The surface we are looking at belongs to a nuclease from Enterobacteriaceae. It is built from helices and neighbouring loops, and it mixes tyrosines and small nonpolar side chains with arginines. A 70-residue minibinder covers it with its first and third helices.

The target: MKWGVIWALGVSCSVNADVTGKVVKILDGDTIEVLSGEQATRIRLNGIDAPEKDQPYGQRSRQYLTSLIGGKQVVAVGNKKDRYGRLLATINLNNQDVNGIQVYAGMAWAYRYQGRLTVERYGEYEQNAKSAKRGLWSQRDPIEPMKWRKYKGH

The starting binder: MSKLQEYIFKLEKILKRMLKGENKRELLKEFKELLEEFMKEAGSPESIFFLYMALHAVVFDVAQEKKEKQ

Structure prediction before any mutation:
Amino acid sequence: MKWGVIWALGVSCSVNADVTGKVVKILDGDTIEVLSGEQATRIRLNGIDAPEKDQPYGQRSRQYLTSLIGGKQVVAVGNKKDRYGRLLATINLNNQDVNGIQVYAGMAWAYRYQGRLTVERYGEYEQNAKSAKRGLWSQRDPIEPMKWRKYKGH
Amino acid sequence: MSKLQEYIFKLEKILKRMLKGENKRELLKEFKELLEEFMKEAGSPESIFFLYMALHAVVFDVAQEKKEKQ
Repeated sequence: MKWGVIWALGVSCSVNADVTGKVVKILDGDTIEVLSGEQATRIRLNGIDAPEKDQPYGQRSRQYLTSLIGGKQVVAVGNKKDRYGRLLATINLNNQDVNGIQVYAGMAWAYRYQGRLTVERYGEYEQNAKSAKRGLWSQRDPIEPMKWRKYKGH
Repeated sequence: MSKLQEYIFKLEKILKRMLKGENKRELLKEFKELLEEFMKEAGSPESIFFLYMALHAVVFDVAQEKKEKQ
């Protein structure tokens, strides 16, 4: 009895940091909206960088993410926001890391800040996708989204 | 790199060839034999998950390529 109460209180405190809800919008291959109750939260998938909407494989990346999580109940794990106010999160569906799946499938790059991976295991997923020429890695000269943004003046 | 990656890579190639219309009967036999070997040598919940995700990506890409040809 006492342990059940402790579990309930502990879970309640922990869950305040996570967003649980239905995926109601997929804006691109690394940006979604999750509806939890009446609150819609815009989420940036942490640790990955998907091709831009106007970039080759950009629509494919978005469509793939839609096929994985569109309309489904997910858990967004993260407590930081980026400069645009989006929640930086890892999306879990059935205890599977959707952010990692995007990289492993070749639908996003592993994100690097100042040359360093922000999520170490996504580097392995990225290299696996490259070796297998999955998704965007089937292109002759894939361009990093950051470089694409600079070239296009975004 | 690893034996796991080698198995997954080979299975992906065979599946892609079958989906693009190559000798399905012969390729299916090769796929089954290699899958049995994978399960024996490297089978685990984790390795099966990675194989599933690799094969899923191949199927998705081939399907999208066909739609984009319109």

All structures here are computed rather than measured, and each change in binding reflects a model's judgment of the interface. Every mutation is in the binder, and each mutant is compared with the running best, initially the starting design.

## Mutant 1: F9I/Q64M

F9I/Q64M is far more likely to bind, by the model, and becomes the running best. In the first helix, F9 rested on target A132, and I9 also reaches target S131. In the third, M64 keeps the glutamine's contact with target R60 and adds target Q63. Both nonpolar side chains may fit snugly against these residues, but we cannot divide the credit.

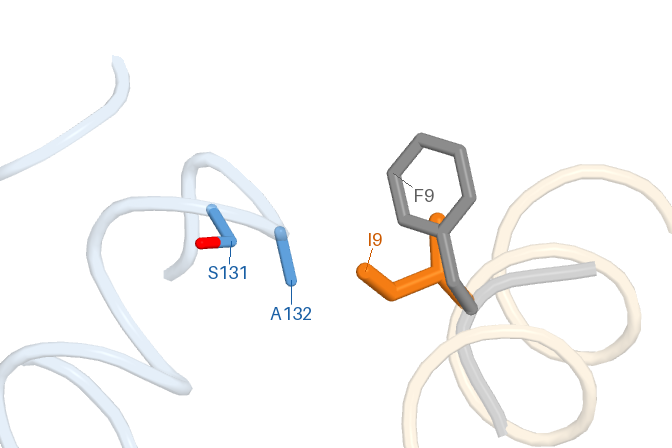
F9I beside target S131 and A132, with the old side chain gray, the new one orange and the target's residues blue. Dashes in these pictures mark polar contacts in a single prediction; the text follows the consensus of the predictions, so the two can differ.

## Mutant 2: Q5E/I9N

With Q5E/I9N, predicted binding becomes much less likely. E5 adds a hydrogen bond to target N128, while N9 trades its packing on target S131 and A132 for a hydrogen bond to target R134. Binder F50 and M53 also lose interactions with target Y104. The new polar bonds apparently cannot repay the lost packing.

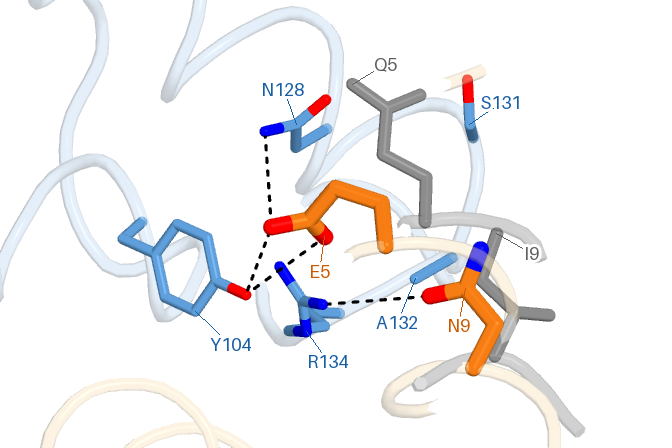
Q5E/I9N with target Y104, N128, S131, A132 and R134.

## Mutant 3: Q5H/F50S

The model finds Q5H/F50S less likely to bind. H5 stays against target N128 and gains a hydrogen bond to target S131. But where F50 lay against target Y104 and Y125, with a backbone hydrogen bond to Y104, serine only grazes Y104. Leaving those rings uncovered is a plausible cost.

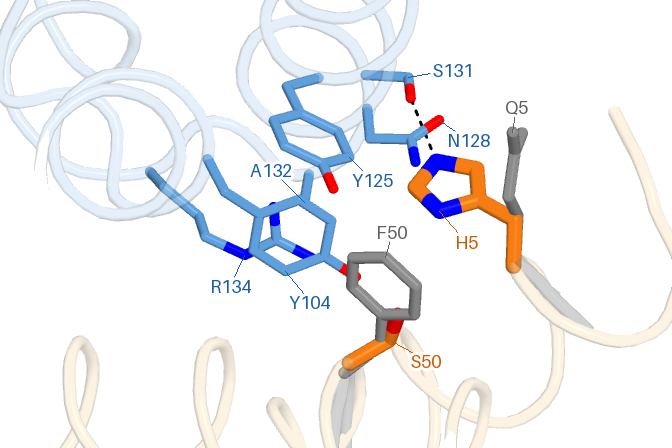
Q5H/F50S with target Y104, Y125, N128 and S131.

## Mutant 4: F50S/M64F

F50S/M64F also lowers the modelled chance of binding. This time S50 keeps the backbone hydrogen bond to target Y104, though it packs against neither tyrosine. Binder F64 touches target R60 and Q63 as methionine did, and binder E65 gains a salt bridge to that arginine. Suspicion again falls on the small serine, although it never appears alone.

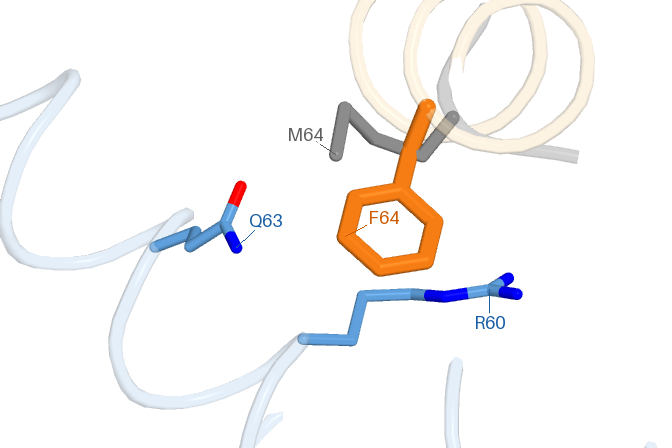
M64F beside target R60 and Q63.

## Mutant 5: F49H/A57I

F49H/A57I is less likely to bind, according to the model. F49 touched target Q96 and I101, and the more polar histidine retains only Q96. Binder I57 adds target Y64 to alanine's contact with target A105. Elsewhere, binder I9, E12 and F50 each lose an interaction, so the bulkier isoleucine may be nudging the binder out of place.

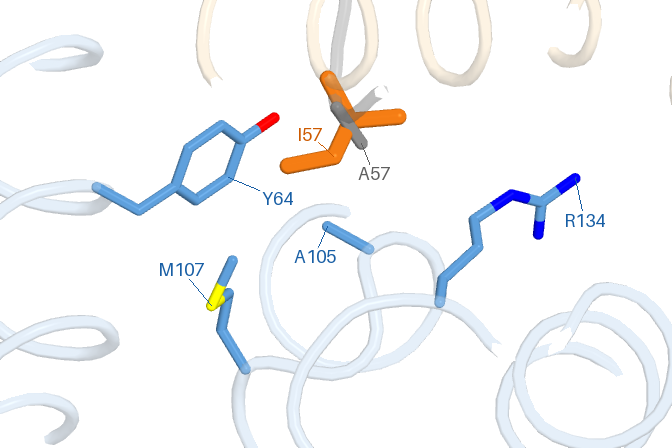
A57I with target Y64, A105, M107 and R134.

## Mutant 6: F60H/D61W

For F60H/D61W, the predicted chance of binding falls sharply. Binder F60 lay among target R60, Q63, Y64, S67 and M107, and histidine keeps just Q63 and Y64. Binder D61 had a hydrogen bond to target Y57 and a salt bridge to target R60. Tryptophan leans on both and on target G135, but forms neither bond. Either the lost packing or the lost charge pairing could be responsible.

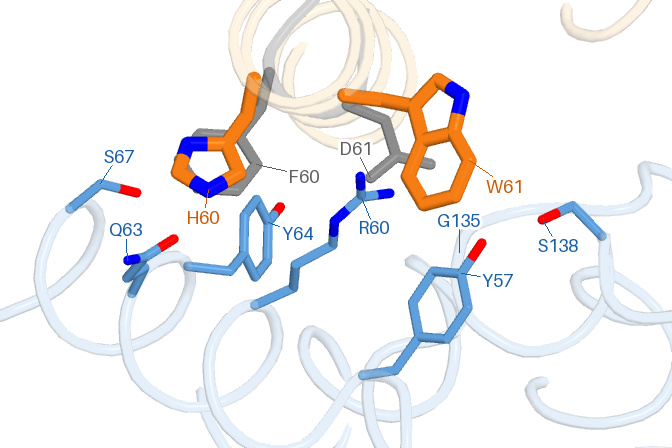
F60H/D61W with target Y57, R60, Q63, Y64, S67 and G135.

## Mutant 7: E12G/F50L

E12G/F50L comes out more likely to bind in the model, and we carry both mutations forward. Glycine gives up the packing and salt bridge that E12 made with target R134. L50 still covers target Y104 and Y125, without the backbone hydrogen bond, suggesting that nonpolar bulk is enough here.

The first helix seems to resettle. Binder I9 gains target N128, and binder K13 meets target A132 and hydrogen-bonds to the backbone of target S131. Meanwhile binder Q5 eases off target N128, and binder F60 off target M107.

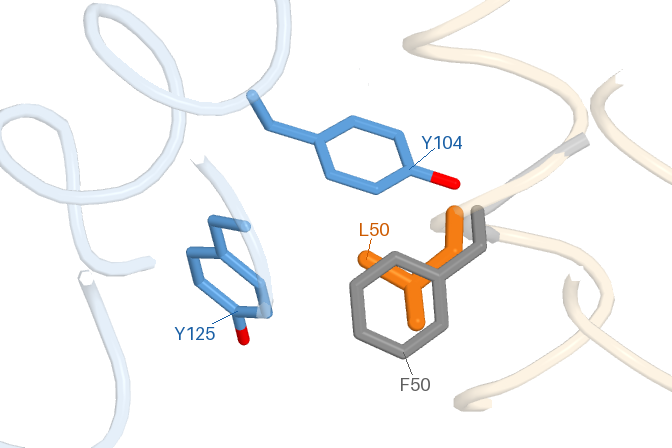
F50L beside target Y104 and Y125.

## Mutant 8: I8Y/F60Y

By the model, I8Y/F60Y is far less likely to bind. I8 only brushed target Y104, whereas binder F60 sat against target R60, Q63 and Y64. The mutant cannot be placed with confidence, so we have no new contacts to read. The larger residue at position 8 or the added hydroxyl at 60 may be hard to accommodate.

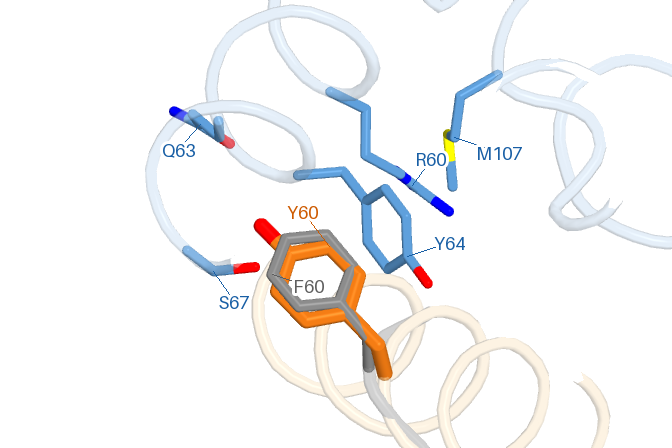
F60Y with target R60, Q63, Y64, S67 and M107.

## Mutant 9: Q5D/I8L

Q5D/I8L makes binding much less likely in the prediction. D5 turns a glancing contact with target N128 into a hydrogen bond, L8 remains at the fringe of target Y104, and binder L50 loses target Y125. Aspartate favors helices less than glutamine and may be repelled by nearby target E124, but the contacts alone hardly explain so large a drop.

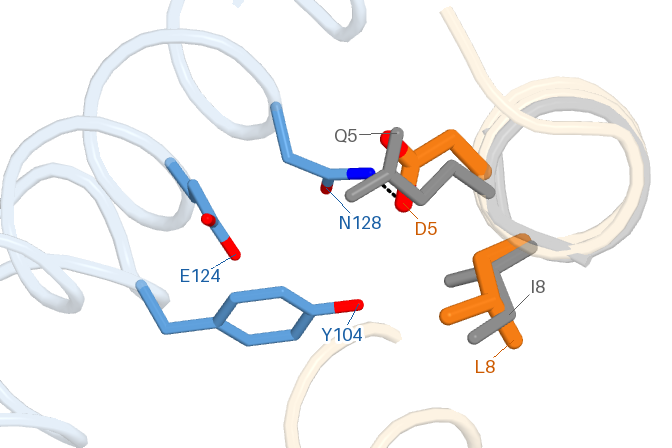
Q5D/I8L with target Y104, E124 and N128.

## Mutant 10: M1Y/K13L

M1Y/K13L leaves the modelled likelihood of binding about the same, and the running best stands. Binder position 1 goes from skimming target S131 to having no stable contact. L13 loses the lysine's hydrogen bond to the S131 backbone and only grazes target A132. Binder D61 also loses its bond to the backbone of target G135. These bonds look dispensable.

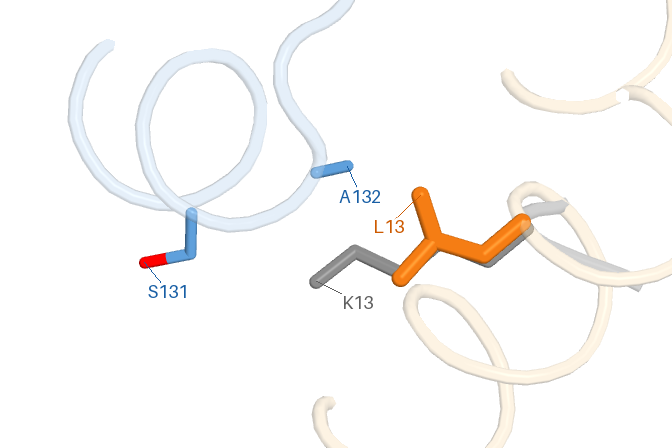
K13L beside target S131 and A132.

## Mutant 11: K13M/H56N

The model rates K13M/H56N about as likely to bind as the running best, which we keep. M13 packs against target A132 without the lysine's hydrogen bond. N56 preserves histidine's hydrogen bond to target Y64 but not its packing, and binder F60 regains target M107. A smaller polar side chain appears adequate at 56.

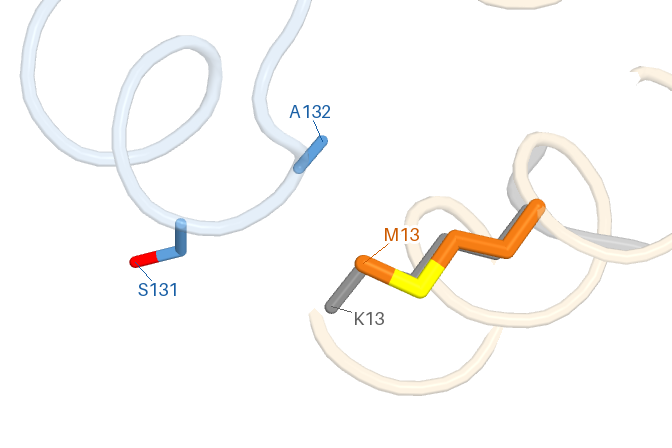
K13M beside target S131 and A132.

## Mutant 12: F60I/D61W

With F60I/D61W, binding is predicted to be far less likely. No reliable placement emerges, so we can only consider what is removed. That is the binder's ring against target R60, Q63 and Y64, and its carboxylate linking target Y57, R60 and G135. A branched isoleucine and a bulky, neutral tryptophan are probably poor substitutes.

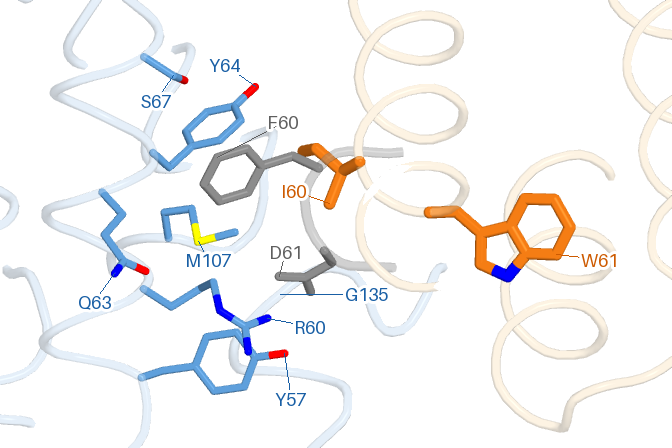
F60I/D61W laid onto the earlier design's pose, with target Y57, R60, Q63, Y64 and G135.

## Mutant 13: K13E/D61M

K13E/D61M brings a steep fall in the modelled likelihood of binding. E13 loses the bond to target S131 and scarcely reaches target A132. M61 packs against target Y57, M107 and G135, but aspartate's salt bridge and hydrogen bonds are gone. Since position 13 tolerated neutral replacements, losing D61 is the likelier cause, though the charge reversal at 13 may contribute.

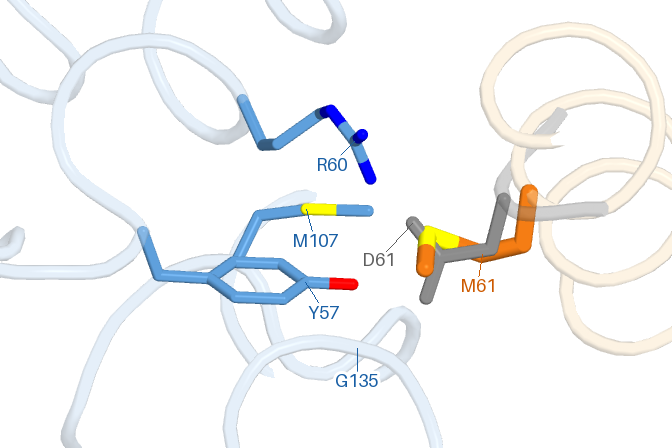
D61M with target Y57, R60, M107 and G135.

## Mutant 14: F60Y/M64F

F60Y/M64F is much less likely to bind, the model says. Binder Y60 keeps target Y64 and hydrogen-bonds to the backbone of target Q63, but no longer packs on Q63 or target R60. Binder F64 touches both, where methionine touched only the arginine. Binder A54 loses target R134, and binder D61 its bond to target G135. The two rings may shift the helix.

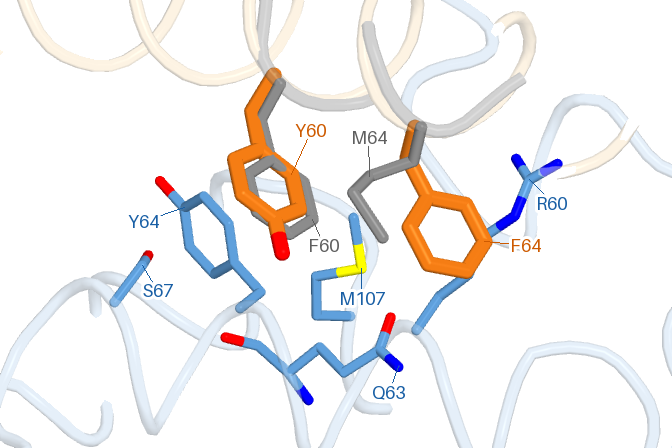
F60Y/M64F with target R60, Q63, Y64, S67 and M107.

## Mutant 15: L50V/D61Q

For L50V/D61Q, the model makes binding far less likely and finds no trustworthy arrangement of the complex. Valine may be too short to span target Y104 and Y125 as leucine did. Glutamine can form hydrogen bonds, but it lacks aspartate's charge for pairing with target R60.

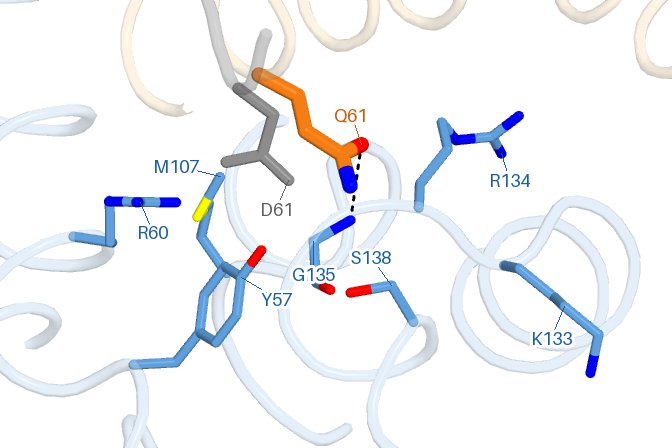
D61Q with target Y57, R60, M107, R134 and G135.

## Mutant 16: L11M/M53T

L11M/M53T is more likely to bind, by the model, and becomes the running best. Neither leucine nor methionine at binder position 11 makes lasting contact with the target. T53 keeps the methionine's packing on target Y104 and gives up target I101. The contacts do not explain the gain, which might come from a subtle change in how the helices sit.

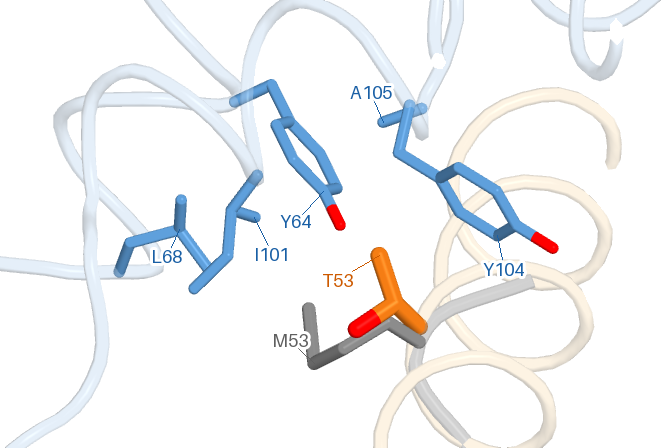
M53T with target Y64, L68, I101, Y104 and A105.

## What this target wants

The best design overall carries F9I/L11M/E12G/F50L/M53T/Q64M. It is predicted to be far more likely to bind than the start, with a confidently modelled interface.

Its sequence: MSKLQEYIIKMGKILKRMLKGENKRELLKEFKELLEEFMKEAGSPESIFLLYTALHAVVFDVAMEKKEKQ

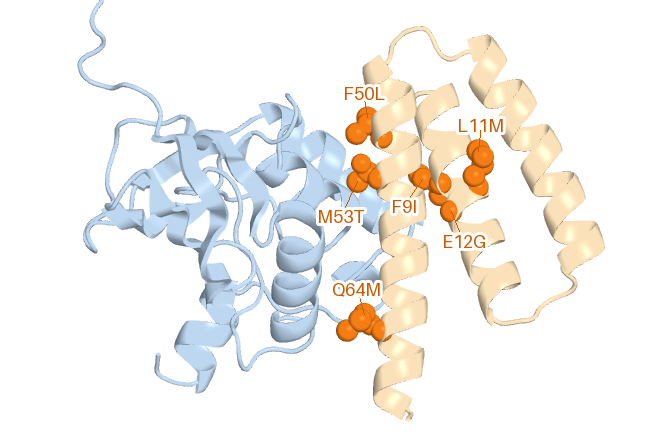
The whole final complex, with the target pale blue, the binder pale orange and the side chains that differ from the start as orange spheres.

Because the mutations come in pairs, lessons about single positions are inferences. Above all, the predictions favor keeping binder F60 and D61. The phenylalanine lies against target R60, Q63 and Y64, while the aspartate pairs with target R60 and hydrogen-bonds to target Y57. Every mutant that replaces either is far less likely to bind in the model. Binder M64 and E68 complete the cluster around that arginine, with packing and a salt bridge respectively.

Further along the third helix, the predictions favor a sizeable nonpolar residue at binder position 50, such as leucine, across target Y104 and Y125. They also favor retaining binder F49 against target Q96 and I101, and the small binder A57 against target A105. Threonine serves at binder position 53, and histidine or asparagine at 56 can hydrogen-bond to target Y64.

On the first helix, they favor isoleucine at binder position 9 against target N128, S131 and A132. Position 13 accepts lysine, leucine or methionine, and the salt bridge from position 12 appears unnecessary.

They disfavor shrinking position 50 to serine or valine, removing the charge at 61, and trading packing for polar contacts. Every substitution at binder position 5 gains a hydrogen bond, yet each belongs to a mutant predicted to be less likely to bind.